A glutamate on a helix of AP-4-A phosphorylase, from unclassified Candidatus Cloacimonadota, distinguished the site examined here: both chains of the starting antibody Fv converged on it. All structures and outcomes below are computational predictions, and none was tested by experiment.

Target sequence: MNCPFCQIPEDKIIGENQHFFAIWDIHPISQGHCLIISKRHVEDFFALTPEEASSLHELAQETRELLAAKYQPKGFNLLMNCGASAGQSVFHFHLHIMPSYGGVMSGLKNIGRSLMQKFSGAL

Starting Fv: VH: EVQLQQSGPELVKPGASVKISCKASGYGLTRLYINWMKQSPEKSLEWIGEIRMDTGETTDNQKFKAKATLTVDKSSSTAYMQLKSLTSEDSAVYYCARGRYRYWGQGTSVTVSS VL: DIVLTQSPASLAVSLGQRATISCRASESFNYDSIEKLQWYQQKPGQPPKVLIYAFVVRISGVPARFSGSGSGTDFSLNIHPVEEDDIAMYFCQQSEKKPHTFGGGTKLEIK

Here is the predicted structure of the unmutated complex.
Amino acid sequence: MNCPFCQIPEDKIIGENQHFFAIWDIHPISQGHCLIISKRHVEDFFALTPEEASSLHELAQETRELLAAKYQPKGFNLLMNCGASAGQSVFHFHLHIMPSYGGVMSGLKNIGRSLMQKFSGAL
Amino acid sequence: EVQLQQSGPELVKPGASVKISCKASGYGLTRLYINWMKQSPEKSLEWIGEIRMDTGETTDNQKFKAKATLTVDKSSSTAYMQLKSLTSEDSAVYYCARGRYRYWGQGTSVTVSS
Amino acid sequence: DIVLTQSPASLAVSLGQRATISCRASESFNYDSIEKLQWYQQKPGQPPKVLIYAFVVRISGVPARFSGSGSGTDFSLNIHPVEEDDIAMYFCQQSEKKPHTFGGGTKLEIK
Repeated sequence: MNCPFCQIPEDKIIGENQHFFAIWDIHPISQGHCLIISKRHVEDFFALTPEEASSLHELAQETRELLAAKYQPKGFNLLMNCGASAGQSVFHFHLHIMPSYGGVMSGLKNIGRSLMQKFSGAL
Repeated sequence: EVQLQQSGPELVKPGASVKISCKASGYGLTRLYINWMKQSPEKSLEWIGEIRMDTGETTDNQKFKAKATLTVDKSSSTAYMQLKSLTSEDSAVYYCARGRYRYWGQGTSVTVSS
Repeated sequence: DIVLTQSPASLAVSLGQRATISCRASESFNYDSIEKLQWYQQKPGQPPKVLIYAFVVRISGVPARFSGSGSGTDFSLNIHPVEEDDIAMYFCQQSEKKPHTFGGGTKLEIK
């Protein structure tokens, strides 16, 4: 029984703080799609302590600054899947940060299309 | 909480050896790299090398290969740096760091005097 | 080895003015991804404290008056407005290629 997020090599980490670290998503749905992952093995957002929630926000702000400098996105979608029925496939807390660059299918419509493509084979 | 606790200051004579410890605690101890730096009295910083805590594998700056030996004790989460054949040029503050340099030990002063 | 050349070696700035510290790399390092270039502040008797990583990202809690910029081989740390608490040594560092290397440092003073 292996948790893929408990064994992330340090050289894959793009940022970290006390309770969280960030990596690039290996199957990105937009340029600069990354994950913020808890150092503690807990399932989802609802298992975070208030201190951890504050730490998550701090690293998300740092990660946003990195993505802004590197890719100049026009916005961001933040997604946390909590539970298998909501699309969670790894039961170790992670926050998706997905840069948005605008256009006709921006925001939730773009994310929804990309997620449908990502999981279309399962249906 | 992520912390690095270094051993205390050393006053030693030329030709001796000293072993500096750096105890790591907090989250992320698996696949942890500890980097070692020397800061001379002129305030320049030099990278000595790095060691991976779970394997003991090192990457050493060639400049320090004959001077410094990096080791770990995995069971105590402690990294060590041994400096040998000390000269006055080895008098410096030595630091360990982790978390891609986000967390630094407090430093260990080594003074070599005759 | 990648040589980082900081300038100036010493800088005196009036309170409220801008301090600009330059760091030039002897060669490009992985600029098609995140440049692993950091800026540190160091006060006497203390370890270096990272202010900025990935050449532009401010560590949470670092005042907004600190900012990083750059591209290619040329990077800068800006401090505006300069406050008395900013009296310190400042170093750049690259951590992309081994050996990891540091700039020679810049002493910031208030004039």

Binder residues carry the prefix H: (heavy) or L: (light), and target residues have none. Numbering is sequential along each chain and follows no antibody scheme.

That glutamate, E62, formed a salt bridge with H:R102 and hydrogen bonds with L:Y53 and L:S60. CDR-L2 lay along its helix, CDR-H3 followed the backbone from I13 to Q18, and CDR-H1 met loops around P9 and K39. Each mutant was built on and compared with the incumbent, the best design up to that point.

## Mutant 1

H:Y33K/L:I34V replaced a tyrosine resting on E10 and an isoleucine touching I14, W24, L66 and K70. The predicted verdict was neutral, and the starting design remained the incumbent. H:K33 kept the backbone hydrogen bond to E10, which needs no particular side chain, while the shorter L:V34 reached only L66. The lost packing appeared dispensable.

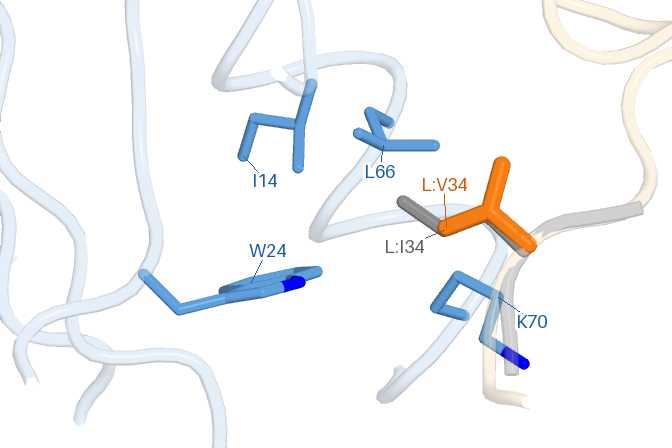
L:I34V with I14, W24, L66 and K70, showing the old side chain in gray, the new in orange and target residues in blue. The close-ups each come from a single predicted structure, whose polar contacts are dashed; the text goes by what most predictions agree on, which may be fewer bonds.

## Mutant 2

H:Y103R/L:V57A changed a CDR-H3 tyrosine hydrogen-bonded to the backbone of N17 and Q18, and a CDR-L2 valine lying against E62 and L66. This binder was predicted to fall far short of the incumbent. No reliable pose emerged, so the cause was uncertain, although alanine would cover less of the helix and arginine might not reproduce the tyrosine's bonds.

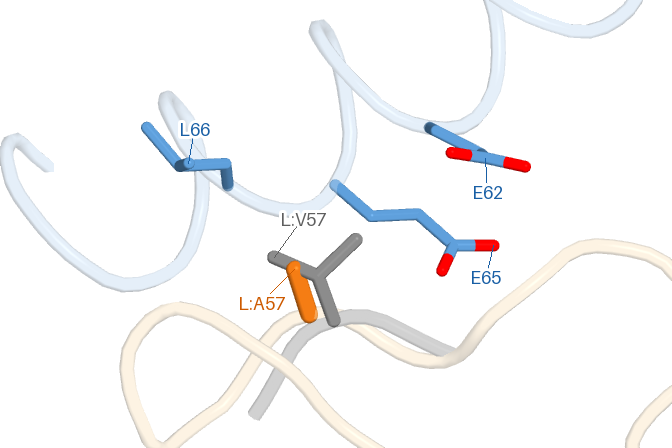
L:V57A with target residues E62, E65 and L66.

## Mutant 3

L:V56L/L:V57N altered adjacent valines, the first touching A69 and the second E62 and L66. With these replacements, engagement was expected to be severely impaired. The binder could not be placed with confidence. A polar amide beside L66 or extra bulk against A69 may have been responsible.

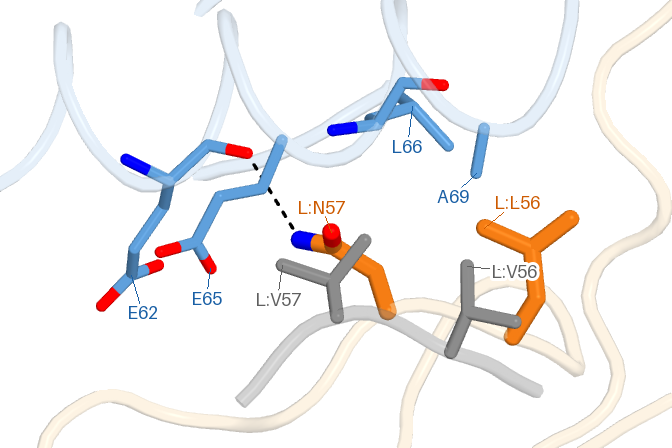
L:V56L/L:V57N with E62, E65, L66 and A69.

## Mutant 4

H:Y103G/L:S60N removed the tyrosine bonded to N17 and Q18 and changed a serine hydrogen-bonded to E62 and the E58 backbone. The modelled interaction was greatly undermined. H:G103 made no persistent contact, and L:N60 still touched E58 but bonded only through its backbone, to E62. A new salt bridge from H:R98 to E16 apparently could not make up for the lost hydrogen bonds.

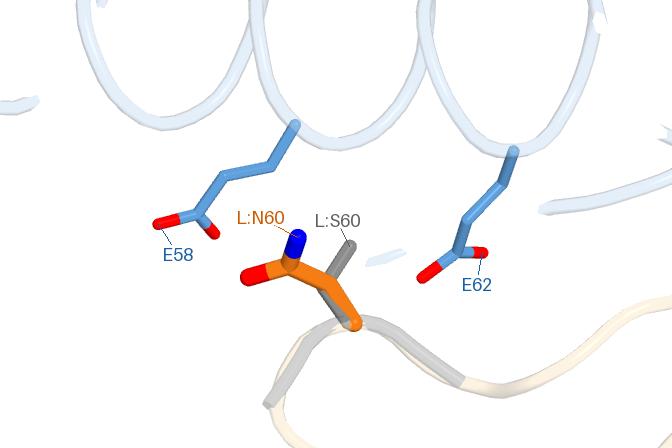
L:S60N beside E58 and E62.

## Mutant 5

H:R102N/L:S60Y changed the same serine and the arginine that paired with E62, touched N17 and bonded to the E16 backbone. The pair left predicted binding about unchanged and was not carried forward. H:N102 hydrogen-bonded to E16, while L:Y60 lay against E58 and E62 and kept its backbone bond. New salt bridges from H:R98 to E10 and E16 may have offset the one lost at E62.

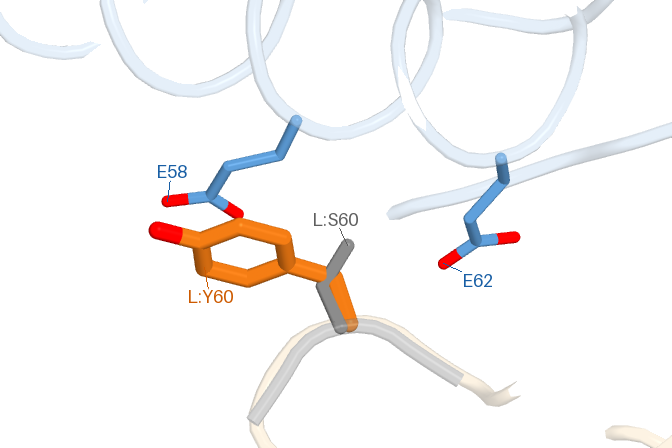
L:S60Y beside E58 and E62.

## Mutant 6

H:Y27L/H:R31N replaced CDR-H1 residues, a tyrosine against K39 and R40 and an arginine against P9. The computed verdict was neutral, and the incumbent stood. H:L27 had no lasting contact, but H:N31 hydrogen-bonded to E16 and K39. An amide can both donate and accept hydrogen bonds, which suits such a pair and perhaps balanced the lost packing.

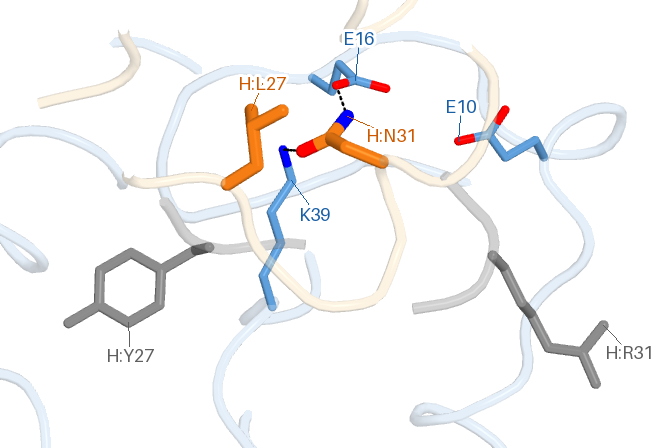
H:Y27L/H:R31N with E10, E16 and K39, the old binder superimposed on the new pose.

## Mutant 7

H:Y27F/L:V57R took the hydroxyl from the ring beside K39 and R40 and put arginine in place of the valine on E62 and L66. The resulting binder was predicted to underperform the incumbent by a wide margin. Its pose was unresolved. Despite the nearby glutamates, a long charged side chain probably suited the surface at L66 poorly.

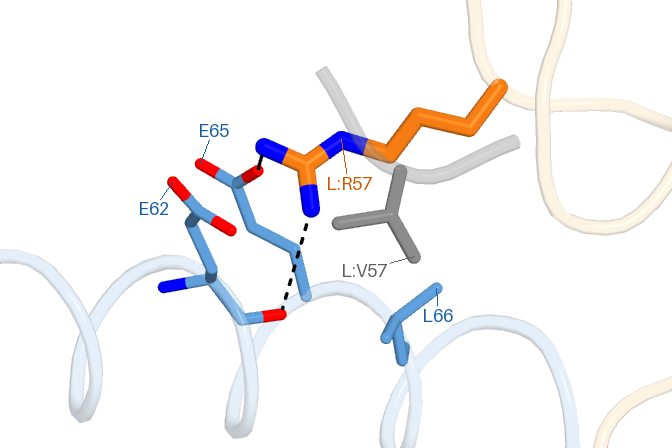
L:V57R with E62, E65 and L66.

## Mutant 8

H:Y27N/L:V57L again changed the tyrosine on K39 and R40 and the valine on E62 and L66. On taking these replacements, the binder was expected to engage far more weakly. No dependable complex was obtained. Leucine is nonpolar but branches farther from the backbone than valine, so shape may have mattered, as may the loss of the heavy-chain ring.

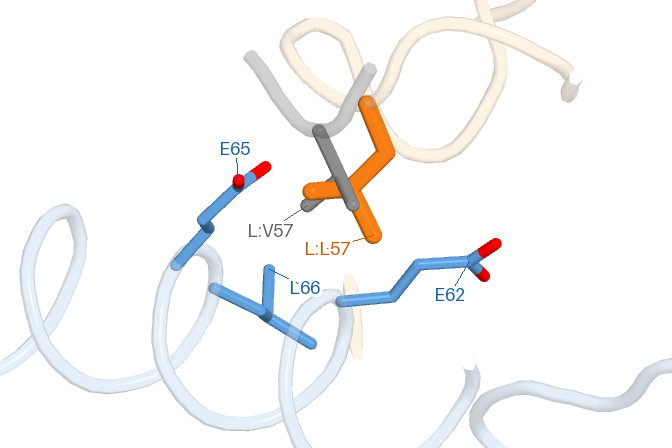
L:V57L with E62, E65 and L66.

## Mutant 9

H:R100E/L:S60R replaced an arginine bonded to the backbone of I13 and I14, and the serine at E58 and E62. Owing to this pair, the predicted interaction was badly undermined. The new contacts could not be assigned reliably. Glutamate cannot donate hydrogen bonds to backbone carbonyls and may have been repelled by E10 and E16, while L:R60 may have crowded the helix.

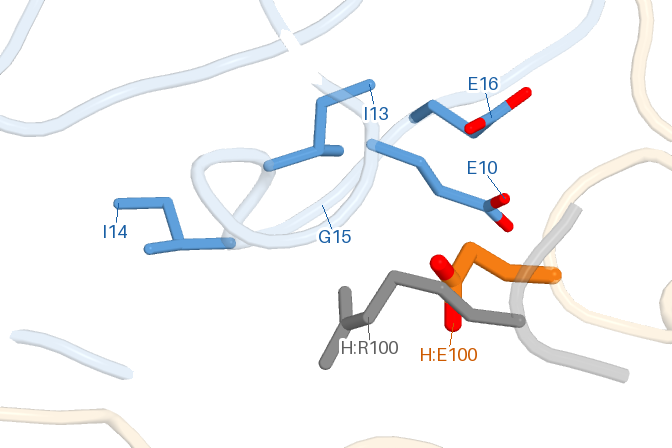
H:R100E with E10, I13, I14, G15 and E16.

## Mutant 10

H:R31N/H:G99S changed the arginine on P9 and a CDR-H3 glycine that only grazed E10 and E16. The replacements left computed binding essentially as it was and were not retained. H:N31 still touched P9, H:S99 hydrogen-bonded to E10, and H:R98 paired with E16. The added polar contacts perhaps only repaid the cost of displacing water.

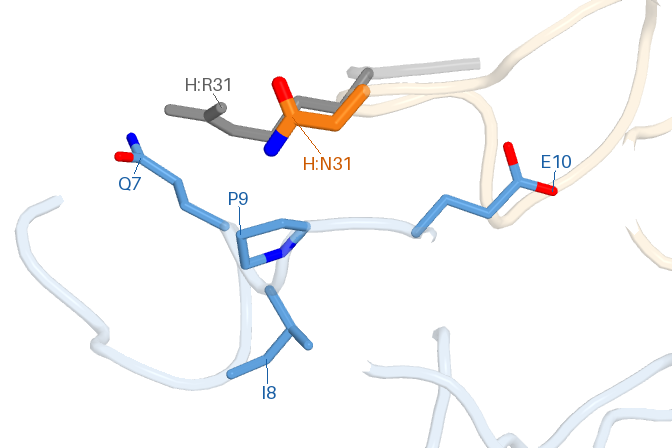
H:R31N with Q7, I8, P9 and E10.

## Mutant 11

H:G99S/L:K36R changed the glycine near E10 and E16 together with a CDR-L1 lysine that had no stable target contact. The predicted verdict was a gain, and this mutant became the incumbent.

H:S99 touched and hydrogen-bonded to E16, and L:R36 bonded to the I13 backbone, a bond that H:R100 gave up. Nearby, L:D32 engaged W24 and L:E35 formed a salt bridge with K70. Arginine's longer reach and branched hydrogen-bond donor plausibly helped seat CDR-L1. The neutral result of mutant 10, which also carried H:G99S, hinted at a role for L:R36, but neither replacement was tested alone.

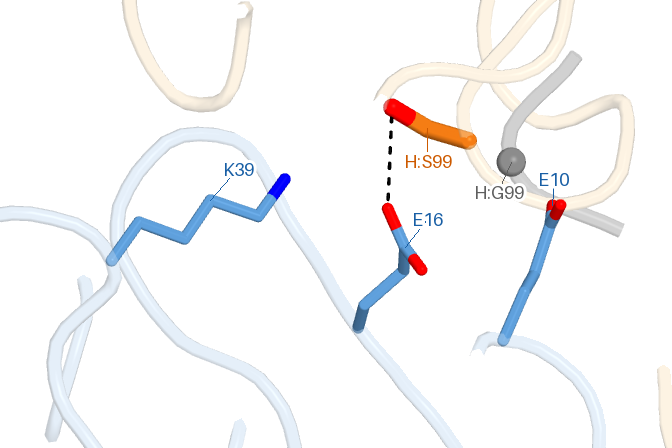
H:G99S with E10, E16 and K39.

## Mutant 12

L:Y31H/L:R36G replaced a tyrosine that brushed D11 and K12 and the new arginine at the I13 backbone. This binder was computed to perform far below the incumbent. Neither new residue held a contact, and the pose shifted, with H:Y27 leaving R40 for F21. Loss of a backbone anchor, or added flexibility from glycine, could explain the movement.

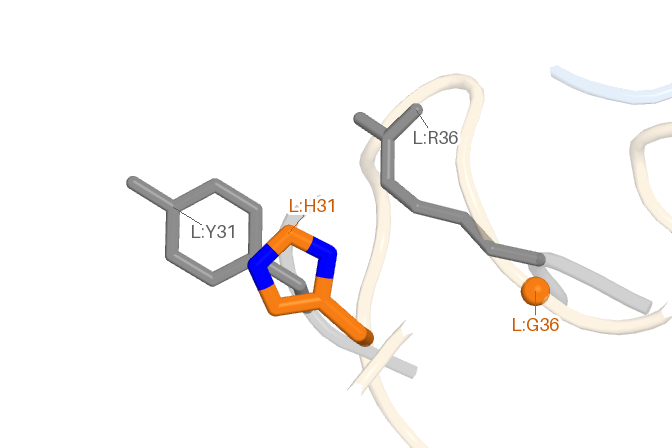
L:Y31H/L:R36G, the old binder superimposed on the new pose, with no target residue near enough to draw.

## Mutant 13

L:F55A/L:E96T changed residues in CDR-L2 and CDR-L3, neither in regular contact with the target. With this pair, engagement was expected to be enhanced, and the mutant became the incumbent. The new residues were likewise out of contact. L:S33 took over packing against W24 from L:D32, and the salt bridge from L:E35 to K70 disappeared. These contacts did not explain the gain, though less bulk may have let the loops settle, and less negative charge may have suited the acidic site.

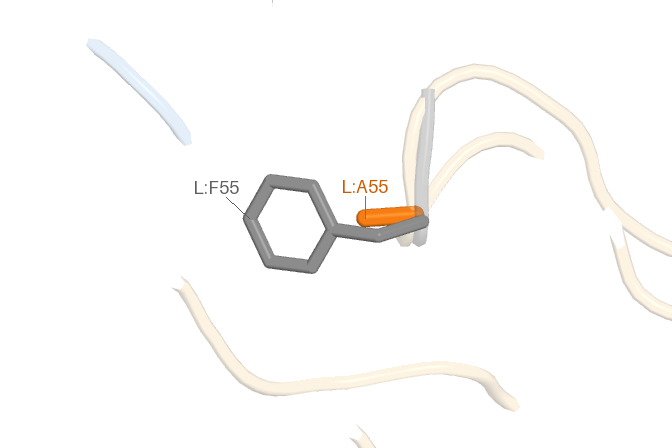
L:F55A, with no target residue near enough to draw.

## Mutant 14

H:R102N/L:Y53G replaced the arginine paired with E62 and a framework tyrosine that lay on G15 and hydrogen-bonded to E62. As a result, the modelled interaction was severely undermined. H:N102 only skimmed E16 and N17, and L:G53 lost contact. Because H:R102N had been tolerated in mutant 5, on an earlier incumbent, the likelier cause was loss of the tyrosine or of both E62 partners together.

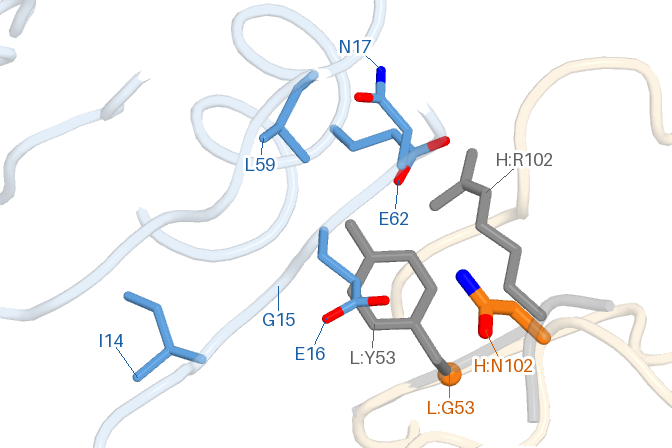
H:R102N/L:Y53G with G15, E16, N17 and E62 among the surrounding target residues.

## Mutant 15

H:R31G/L:V57W removed an arginine that by then touched Q7 and bonded to the I8 backbone, and enlarged the valine on E62 and L66. The pair greatly weakened predicted binding. L:W57 extended to I14, G15, L59 and T63 and hydrogen-bonded to E62, but L:Y53 lost its hold on E62. The indole thus seemed to win its contacts at a neighbour's expense, although the missing arginine may also have contributed.

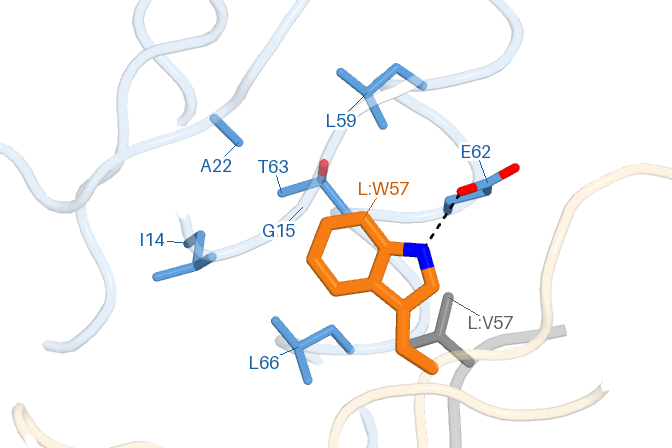
L:V57W with I14, G15, A22, L59, E62, T63 and L66.

## Mutant 16

H:Y33D/L:V57N replaced the tyrosine against E10 and the valine against E62 and L66. The predicted verdict was a large loss. H:D33 placed a negative charge beside E10, and H:R100 lost its bond to that residue's backbone. L:N57 touched L66 and bonded to the E62 backbone, but L:R58 lost its salt bridge and backbone bond to E65. Charge repulsion and a disturbed CDR-L2 were both plausible causes.

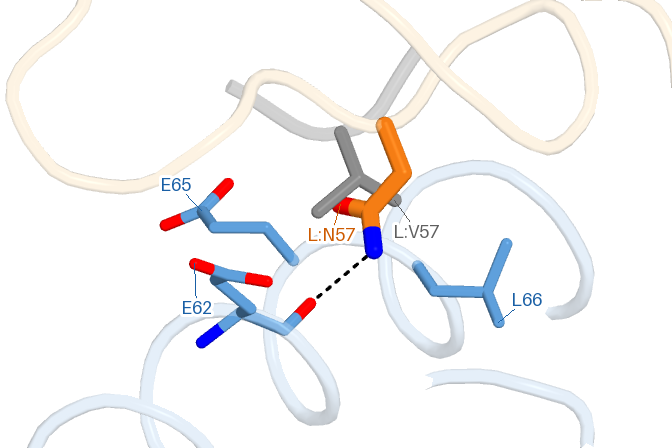
L:V57N with E62, E65 and L66.

## Mutant 17

H:R102L/L:V57F changed the arginine spanning E16, N17 and E62 and the valine on E62 and L66. This binder was predicted to trail far behind the incumbent, and its placement was too uncertain to interpret. Leucine cannot form the salt bridge, and phenylalanine may have been too large for the valine's place on the helix.

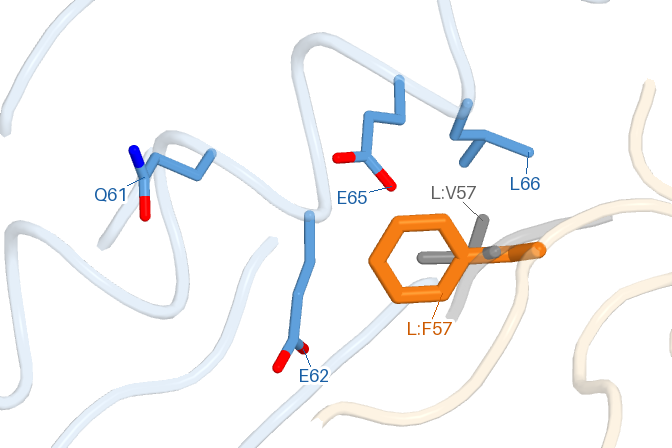
L:V57F with Q61, E62, E65 and L66.

## Final design and preferences of the site

The best design overall was mutant 13, which carried H:G99S/L:K36R/L:F55A/L:E96T relative to the start. It was predicted to bind better than the starting Fv, and its interface was modelled with confidence.

Final Fv: VH: EVQLQQSGPELVKPGASVKISCKASGYGLTRLYINWMKQSPEKSLEWIGEIRMDTGETTDNQKFKAKATLTVDKSSSTAYMQLKSLTSEDSAVYYCARSRYRYWGQGTSVTVSS VL: DIVLTQSPASLAVSLGQRATISCRASESFNYDSIERLQWYQQKPGQPPKVLIYAAVVRISGVPARFSGSGSGTDFSLNIHPVEEDDIAMYFCQQSTKKPHTFGGGTKLEIK

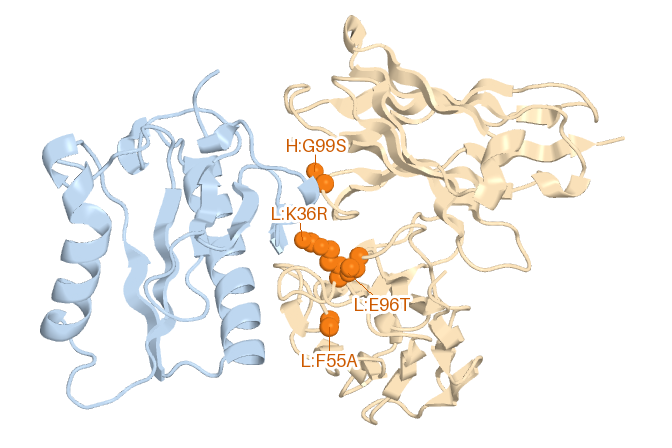
The whole final complex, with the target in pale blue, the binder in pale orange and side chains that differ from the start as orange spheres.

On the helix, the predictions favored surrounding E62 with hydrogen-bond donors: an aromatic L:Y53, a small L:S60 and a positive H:R102, with L:R58 pairing with E65. The serine and H:R102 could be exchanged together in one mutant, where other salt bridges appeared. A compact, nonpolar valine was preferred at L:57, against E62 and L66. Every mutant with a smaller, larger or polar residue there fared far worse, although each also carried a second replacement.

Along the segment from E10 to Q18, the predictions favored side chains able to bond to the target's backbone, namely arginine at L:36 and H:100 and tyrosine at H:103, with a small serine at H:99 against E16. H:27, H:31, H:33 and L:34 each tolerated some change, and smaller, uncharged residues at L:55 and L:96 were jointly favored without touching the target. The changes to avoid, so far as paired replacements could show, were acidic residues near E10 and E16, glycine in place of L:R36, L:Y53 or H:Y103, and departures from valine at L:57.